The target is a DUF2141 domain-containing protein from Putridiphycobacter roseus.

Target sequence: MSLSFGQLKGEIATDKRPLLQPFDFEIVGSKNAILVFNITVNEKGDVVTCELDKMATTGYSTPNMVKGKNKIKAELKFVADTMYPQFHRGTVTITVQKAD

Starting minibinder sequence: QSLQEQFDKAFMSFYDGVLKKLPPKELLAYLDFFDAADDKEKKRFIAIVNSGLSDAEKQRRVKVMKLEYEKREAAKKLNQ

This is the structural model for those sequences.
Amino acid sequence: MSLSFGQLKGEIATDKRPLLQPFDFEIVGSKNAILVFNITVNEKGDVVTCELDKMATTGYSTPNMVKGKNKIKAELKFVADTMYPQFHRGTVTITVQKAD
Amino acid sequence: QSLQEQFDKAFMSFYDGVLKKLPPKELLAYLDFFDAADDKEKKRFIAIVNSGLSDAEKQRRVKVMKLEYEKREAAKKLNQ
């Protein structure tokens, strides 16, 4: 099981909930950006809500927001355990790196 | 900002109607194009989405735009 630092914050990070599988917090784009998403995770470890935090995000573009949101929903998974809240909250930071 | 607002509206309409249904690899290719699109490409895309063309013809024309972008990007790599 994997722990992540800095890219995850909120209750999920405070409770040190492990990732079920590795997650790459970086995507490639035309310009550098920092995308911050507010998420909730259920007891099964699945992300059930994911919305961009415009106040925390820098360099936002709508295509990159969609890319980041889809990646989170498809690939970000946490360990299932009833010890965690039914609506376990946090933030996910995705870094967009400019392609060479 | 008027161009950017029009583009975002057209993009989300096209995404909801077409792109989100595509296989992930093909969707990512479109997202790369739209992320890199310049003002000329944004204006052309908006005109296609807002046209009276059929949905199928809109999709075909937007695919042509994406393929032109991919050809341009491939040409850049050959010149590096």
């Amino acid at each position: 099981m994997s722990l992540s630092f800095g890219q995850l914050k909120g209750e999920i990070a405070t409770d040190k909930r492990p990732l079920l599988q590795p997650f790459d917090f970086e995507i490639v784009g035309s310009k550098n950006a920092i995308l911050v998403f507010n998420i909730t995770v259920n007891e099964k470890g699945d992300v059930v809500t994911c919305e961009l935090d415009k106040m925390a995000t820098t360099g936002y573009s709508t295509p990159n927001m969609v890319k980041g949101k889809n990646k989170i929903k498809a690939e970000l998974k946490f360990v299932a355990d009833t010890m965690y809240p039914q609506f376990h909250r946090g933030t996910v930071t995705i870094t967009v790196q400019k392609a060479d | 900002q008027s161009l950017q607002e029009q583009f975002d509206k057209a993009f989300m309409s096209f995404y909801d109607g077409v792109l989100k249904k595509l296989p992930p690899k093909e969707l990512l290719a479109y997202l790369d194009f739209f992320d890199a699109a310049d003002d000329k490409e944004k204006k052309r895309f908006i005109a296609i989405v807002n046209s009276g063309l059929s949905d199928a013809e809109k999709q075909r024309r937007v695919k042509v735009m994406k393929l032109e972008y991919e050809k341009r990007e491939a040409a850049k790599k050959l010149n590096q």

All structures and effects on binding described here are computed predictions, not measurements.

The first variant is Y15M+D35G. Binder Y15, in helix 1, rests on target V66 and hydrogen-bonds to N70, while binder D35, in helix 2, hydrogen-bonds to target S30, S61 and N64. Following these substitutions, the binder is predicted to bind far more weakly. No reliable complex emerges, plausibly because neither replacement can reproduce those side-chain hydrogen bonds.

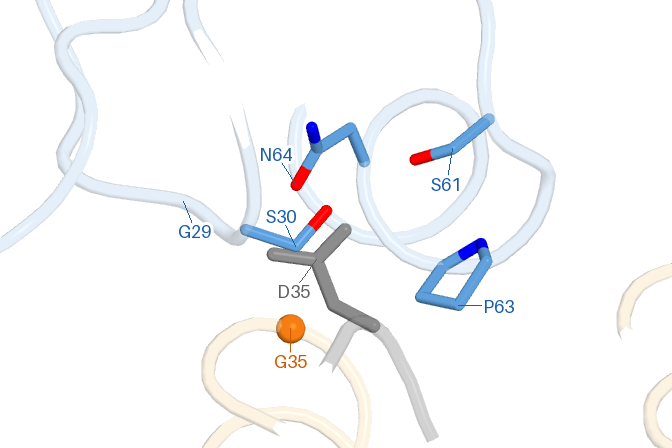
D35G is shown with the old residue in gray, the new in orange, and target S30, S61, P63 and N64 in blue. These views use one predicted model apiece and draw its polar contacts as dashes; the text counts only contacts that most of the models share.

D8R+F34W replaces binder D8, which hydrogen-bonds to target T62, and binder F34, which lies against target P63. Predicted affinity declines steeply from that of the parent sequence. The binder cannot be placed with confidence, perhaps because one or both larger side chains crowd the target helix.

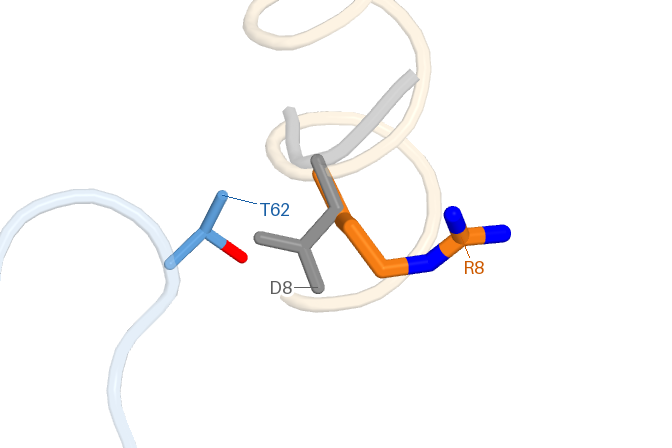
D8R is shown beside target T62.

A36H+L67E changes binder A36, which grazes target S30, and binder L67, which sits in helix 4 without steady target contact. The binder bearing this pair is predicted to engage the target more tightly, and it becomes the parent sequence. H36 settles against the loop residue S30, although binder D32 loses its salt bridge to target K67. The added packing may help, but neither substitution can be credited alone.

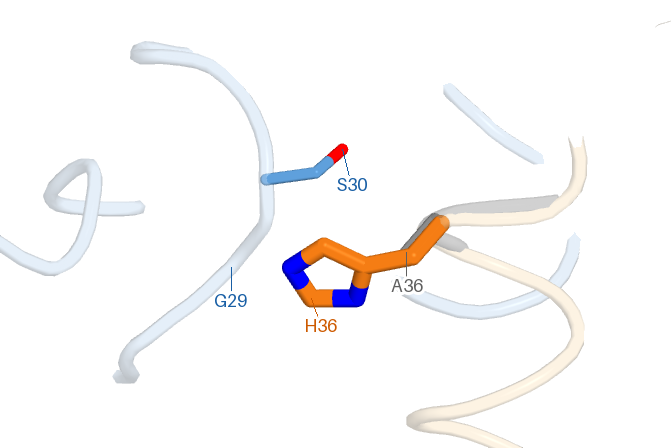
A36H is shown with target G29 and S30.

In L28E+D35K, binder L28 gives up its place against target K67, and the aspartate bonded to target S30 and N64 becomes lysine. This variant's modelled binding is far weaker than that of the parent sequence. No dependable binding mode is found. Lysine is longer than aspartate and cannot accept its side-chain hydrogen bonds, a likely mismatch here.

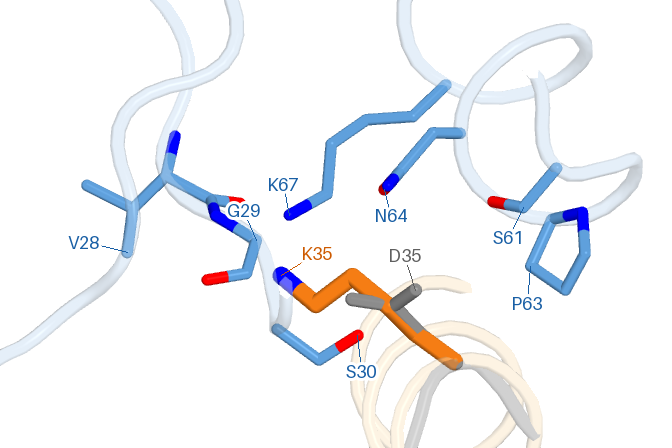
D35K is overlaid on the earlier design's pose, near target S30, S61, N64 and K67.

Y15N+H36S removes the binder's tyrosine from target V66 and N70, and its histidine from target S30. Following these substitutions, the binder is expected to bind more weakly. N15 only brushes V66, and S36 only brushes S30. The shorter side chains probably sacrifice more packing than a restored salt bridge from binder D32 to target K67 can offset.

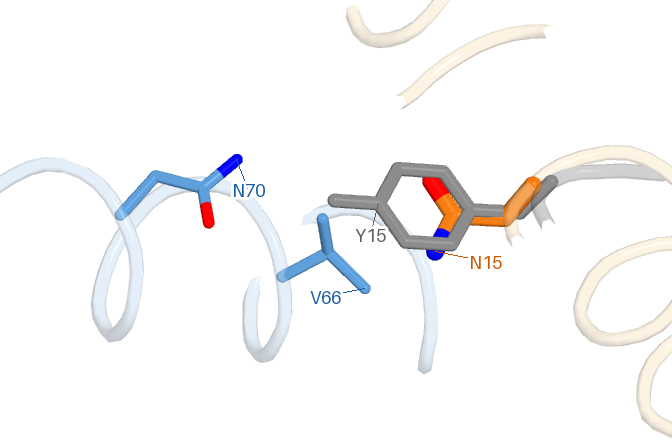
Y15N is shown with target V66 and N70.

L28N+F34L alters two residues of binder helix 2, which lean on target K67 and P63 respectively. Predicted affinity improves, and this variant becomes the parent sequence, retaining A36H+L67E. Both new side chains make only glancing contact, while binder D32 regains its salt bridge to K67. Less bulk may let the helix seat better, though the contacts alone do not explain the gain.

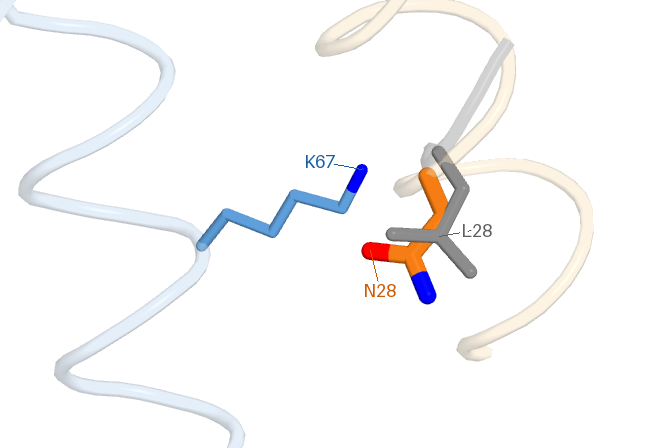
L28N is shown beside target K67.

F11Y+Y15F adds a hydroxyl to binder F11, which covers target T62, P63 and V66, and removes one from binder Y15, which now contacts only V66. The resulting binder is predicted to engage the target far less tightly than the parent sequence does. Its placement becomes uncertain. Burying a hydroxyl against a largely nonpolar patch could be costly, though Y15F may also contribute.

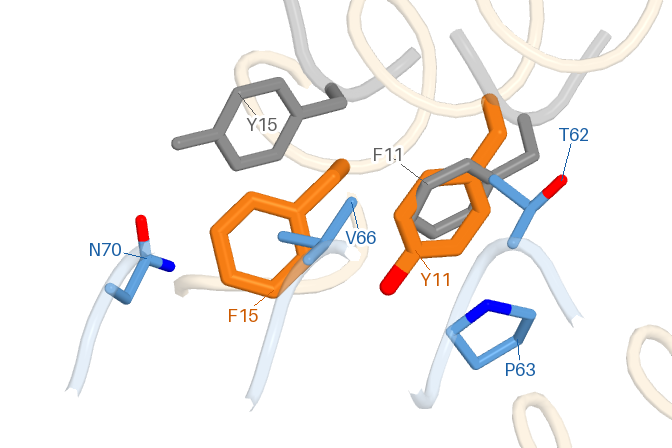
F11Y+Y15F is shown with target T62, P63, V66 and N70.

L27F+N28I changes binder residues that lightly touch target N70 and K67 respectively. Computed binding for this variant is much weaker than that of the parent sequence. F27 presses against target V66 and N70, and I28 against K67, but binder L31 loses contact with V66. The new bulk may displace better packing, so added contacts need not mean a better fit.

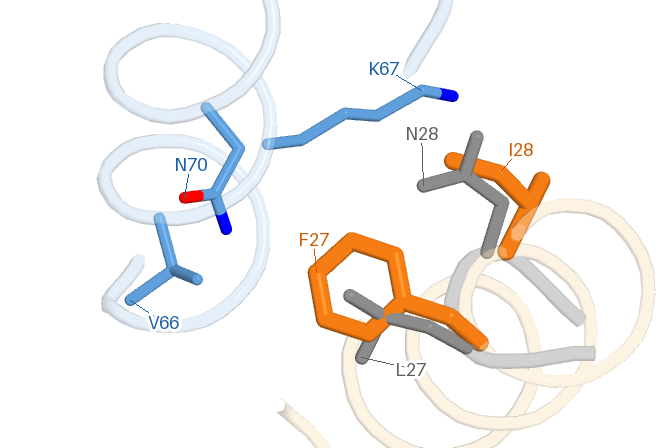
L27F+N28I is shown with target V66, K67 and N70.

L27K+D35Y replaces binder L27, at the edge of target N70, and binder D35, which bonds to target S30, S61 and N64 and also touches P63. Following these substitutions, the binder is predicted to bind far more weakly. No convincing complex forms in the model. A tyrosine ring probably cannot fit where the compact carboxylate gathers its partners.

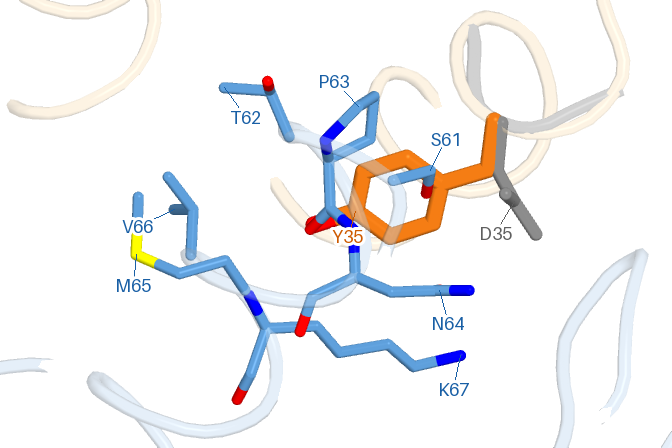
D35Y is overlaid on the earlier design's pose, near target S61, P63 and N64.

N28S+D35Y pairs the same replacement of the hydrogen-bonding aspartate with a change at binder N28, which skims target K67. Predicted affinity falls far below that of the parent sequence. The binding mode is again unresolved. The same result with two different companions points toward D35Y, without isolating it.

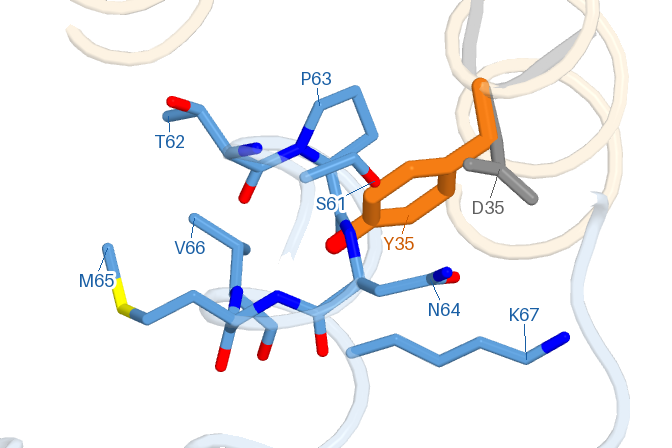
D35Y is laid onto the earlier design's pose, alongside target S61 through K67.

F11Y+L34M modifies the binder's ring over target T62, P63 and V66, along with the leucine that just reaches P63. The binder bearing these substitutions is expected to engage the target far less tightly than the parent sequence does. It finds no reliable position. Suspicion falls on the extra hydroxyl at position 11, which this variant shares with F11Y+Y15F.

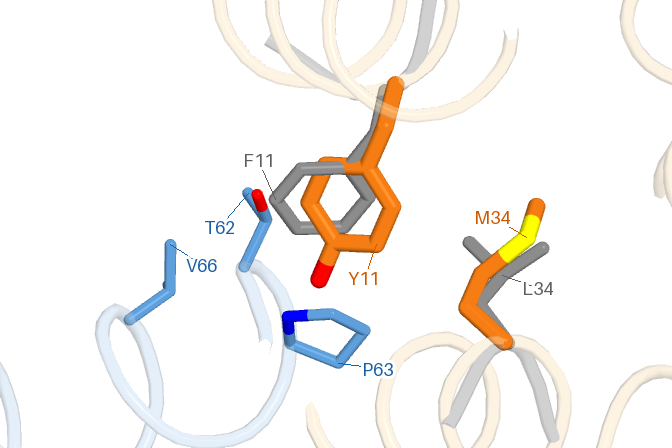
F11Y+L34M is shown with target T62, P63 and V66.

F11S+Y15M removes two binder rings that together cover target T62, P63 and V66. This variant's predicted binding is far weaker than that of the parent sequence. M15 still meets V66, but S11 reaches only T62. Binder D8 gains backbone hydrogen bonds with T62, and binder D35 trades its bonds to target S61 and N64 for a salt bridge with target K67. The interface appears to shift, with new polar contacts failing to make up for those lost and for the missing rings.

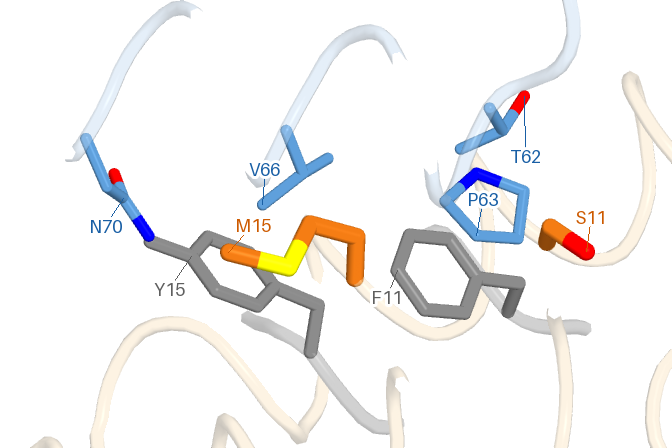
F11S+Y15M is shown with target T62, P63, V66 and N70.

Y15L+L34M exchanges the binder's tyrosine on target V66 and its leucine at the fringe of target P63. Following these substitutions, the binder is modelled as binding more weakly. L15 keeps the V66 contact and M34 sits against P63, so the contacts offer no clear reason. Because L34M permits a defined complex here, F11Y looks the likelier problem in F11Y+L34M.

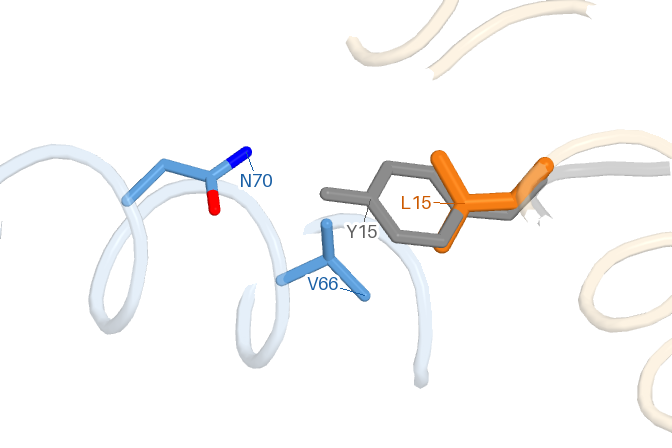
Y15L is shown with target V66 and N70.

F11R+L31H replaces binder F11, over target T62, P63 and V66, and binder L31, against target V66 and K67. Predicted affinity drops sharply from that of the parent sequence. No trustworthy arrangement results, presumably because charged or polar side chains make poor cover for proline and valine.

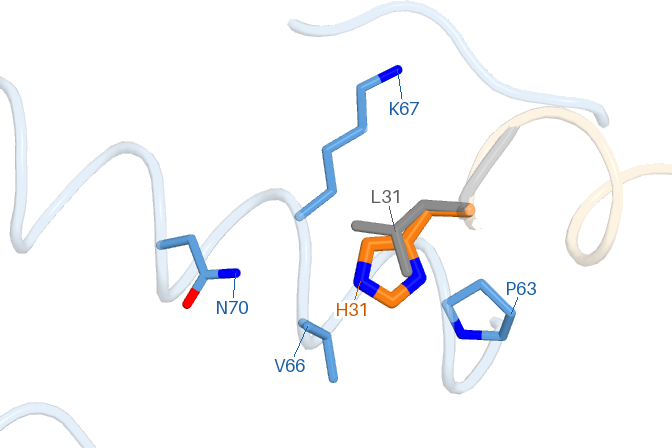
L31H is overlaid on the earlier design's pose, near target P63, V66, K67 and N70.

H36A+E67L restores two starting residues, replacing binder H36, which rests on target S30, and binder E67, which has no lasting target contact. This binder is predicted to engage the target about as tightly as the parent sequence, which is kept. A36 scarcely reaches S30, and binder D35 loses its packing there while keeping its hydrogen bonds. The earlier benefit of A36H+L67E may therefore depend on context, fading once L28N+F34L is present.

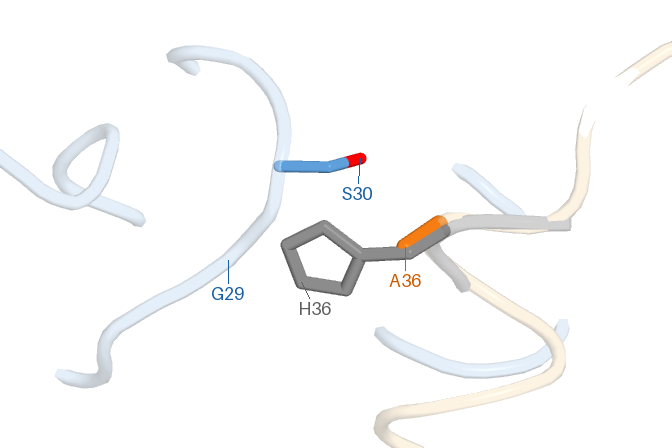
H36A is shown with target G29 and S30.

M12D+H36S changes binder M12, which lies against target T62, and the histidine on target S30. Computed binding for this variant is weaker than that of the parent sequence. Both new residues make only faint contact, and binder D35 no longer nestles against S30. Since alanine seems tolerated at position 36, losing methionine's nonpolar reach may matter more, although serine could carry its own cost.

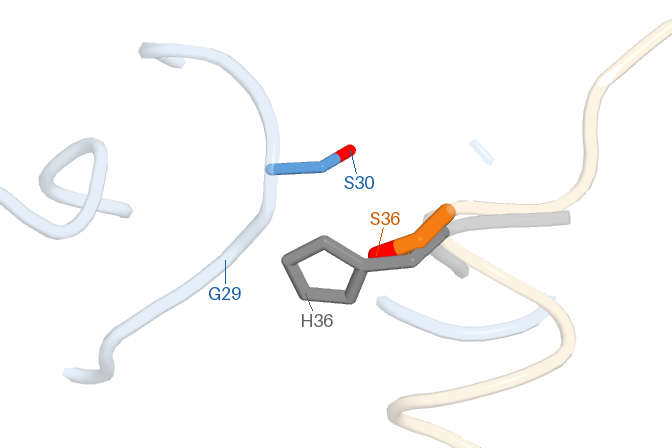
H36S is shown with target G29 and S30.

The best design overall carries L28N+F34L+A36H+L67E. It is predicted to bind more strongly than the starting design, through a confidently modelled interface.

Final sequence: QSLQEQFDKAFMSFYDGVLKKLPPKELNAYLDFLDHADDKEKKRFIAIVNSGLSDAEKQRRVKVMKEEYEKREAAKKLNQ

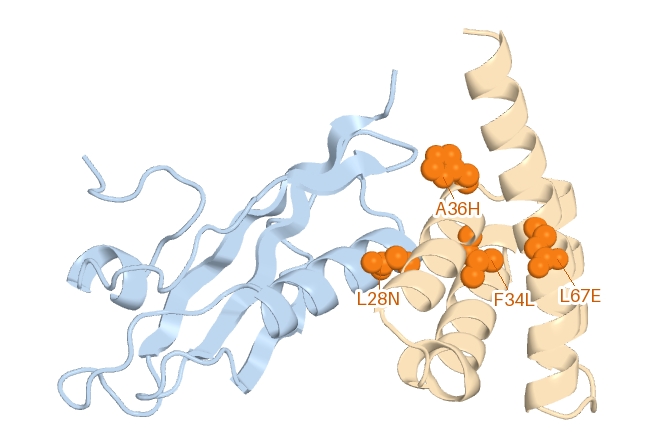
The whole final complex is shown with the target in pale blue, the binder in pale orange, and side chains that differ from the start as orange spheres.

The predictions favor a binder that covers the target helix at T62, P63, V66 and K67 with largely nonpolar side chains. Binder F11 is central, supported by F7, M12, Y15 and L31. Phenylalanine at 11 and tyrosine at 15 fare best among the residues tried, though always judged in paired substitutions. Beside this patch, binder position 35 appears to need a compact hydrogen-bond acceptor, aspartate, to join target S30, S61 and N64. Binder D8 adds a hydrogen bond to target T62, and binder D32 a salt bridge to target K67.

At the binder's edges, the predictions favor the smaller pairing of N28 and L34, while H36 and E67 together seem dispensable in that setting. They argue against adding bulk at 27 and 28 together, introducing polar or charged side chains at 11, 12 or 31, combining arginine at 8 with tryptophan at 34, and replacing D35.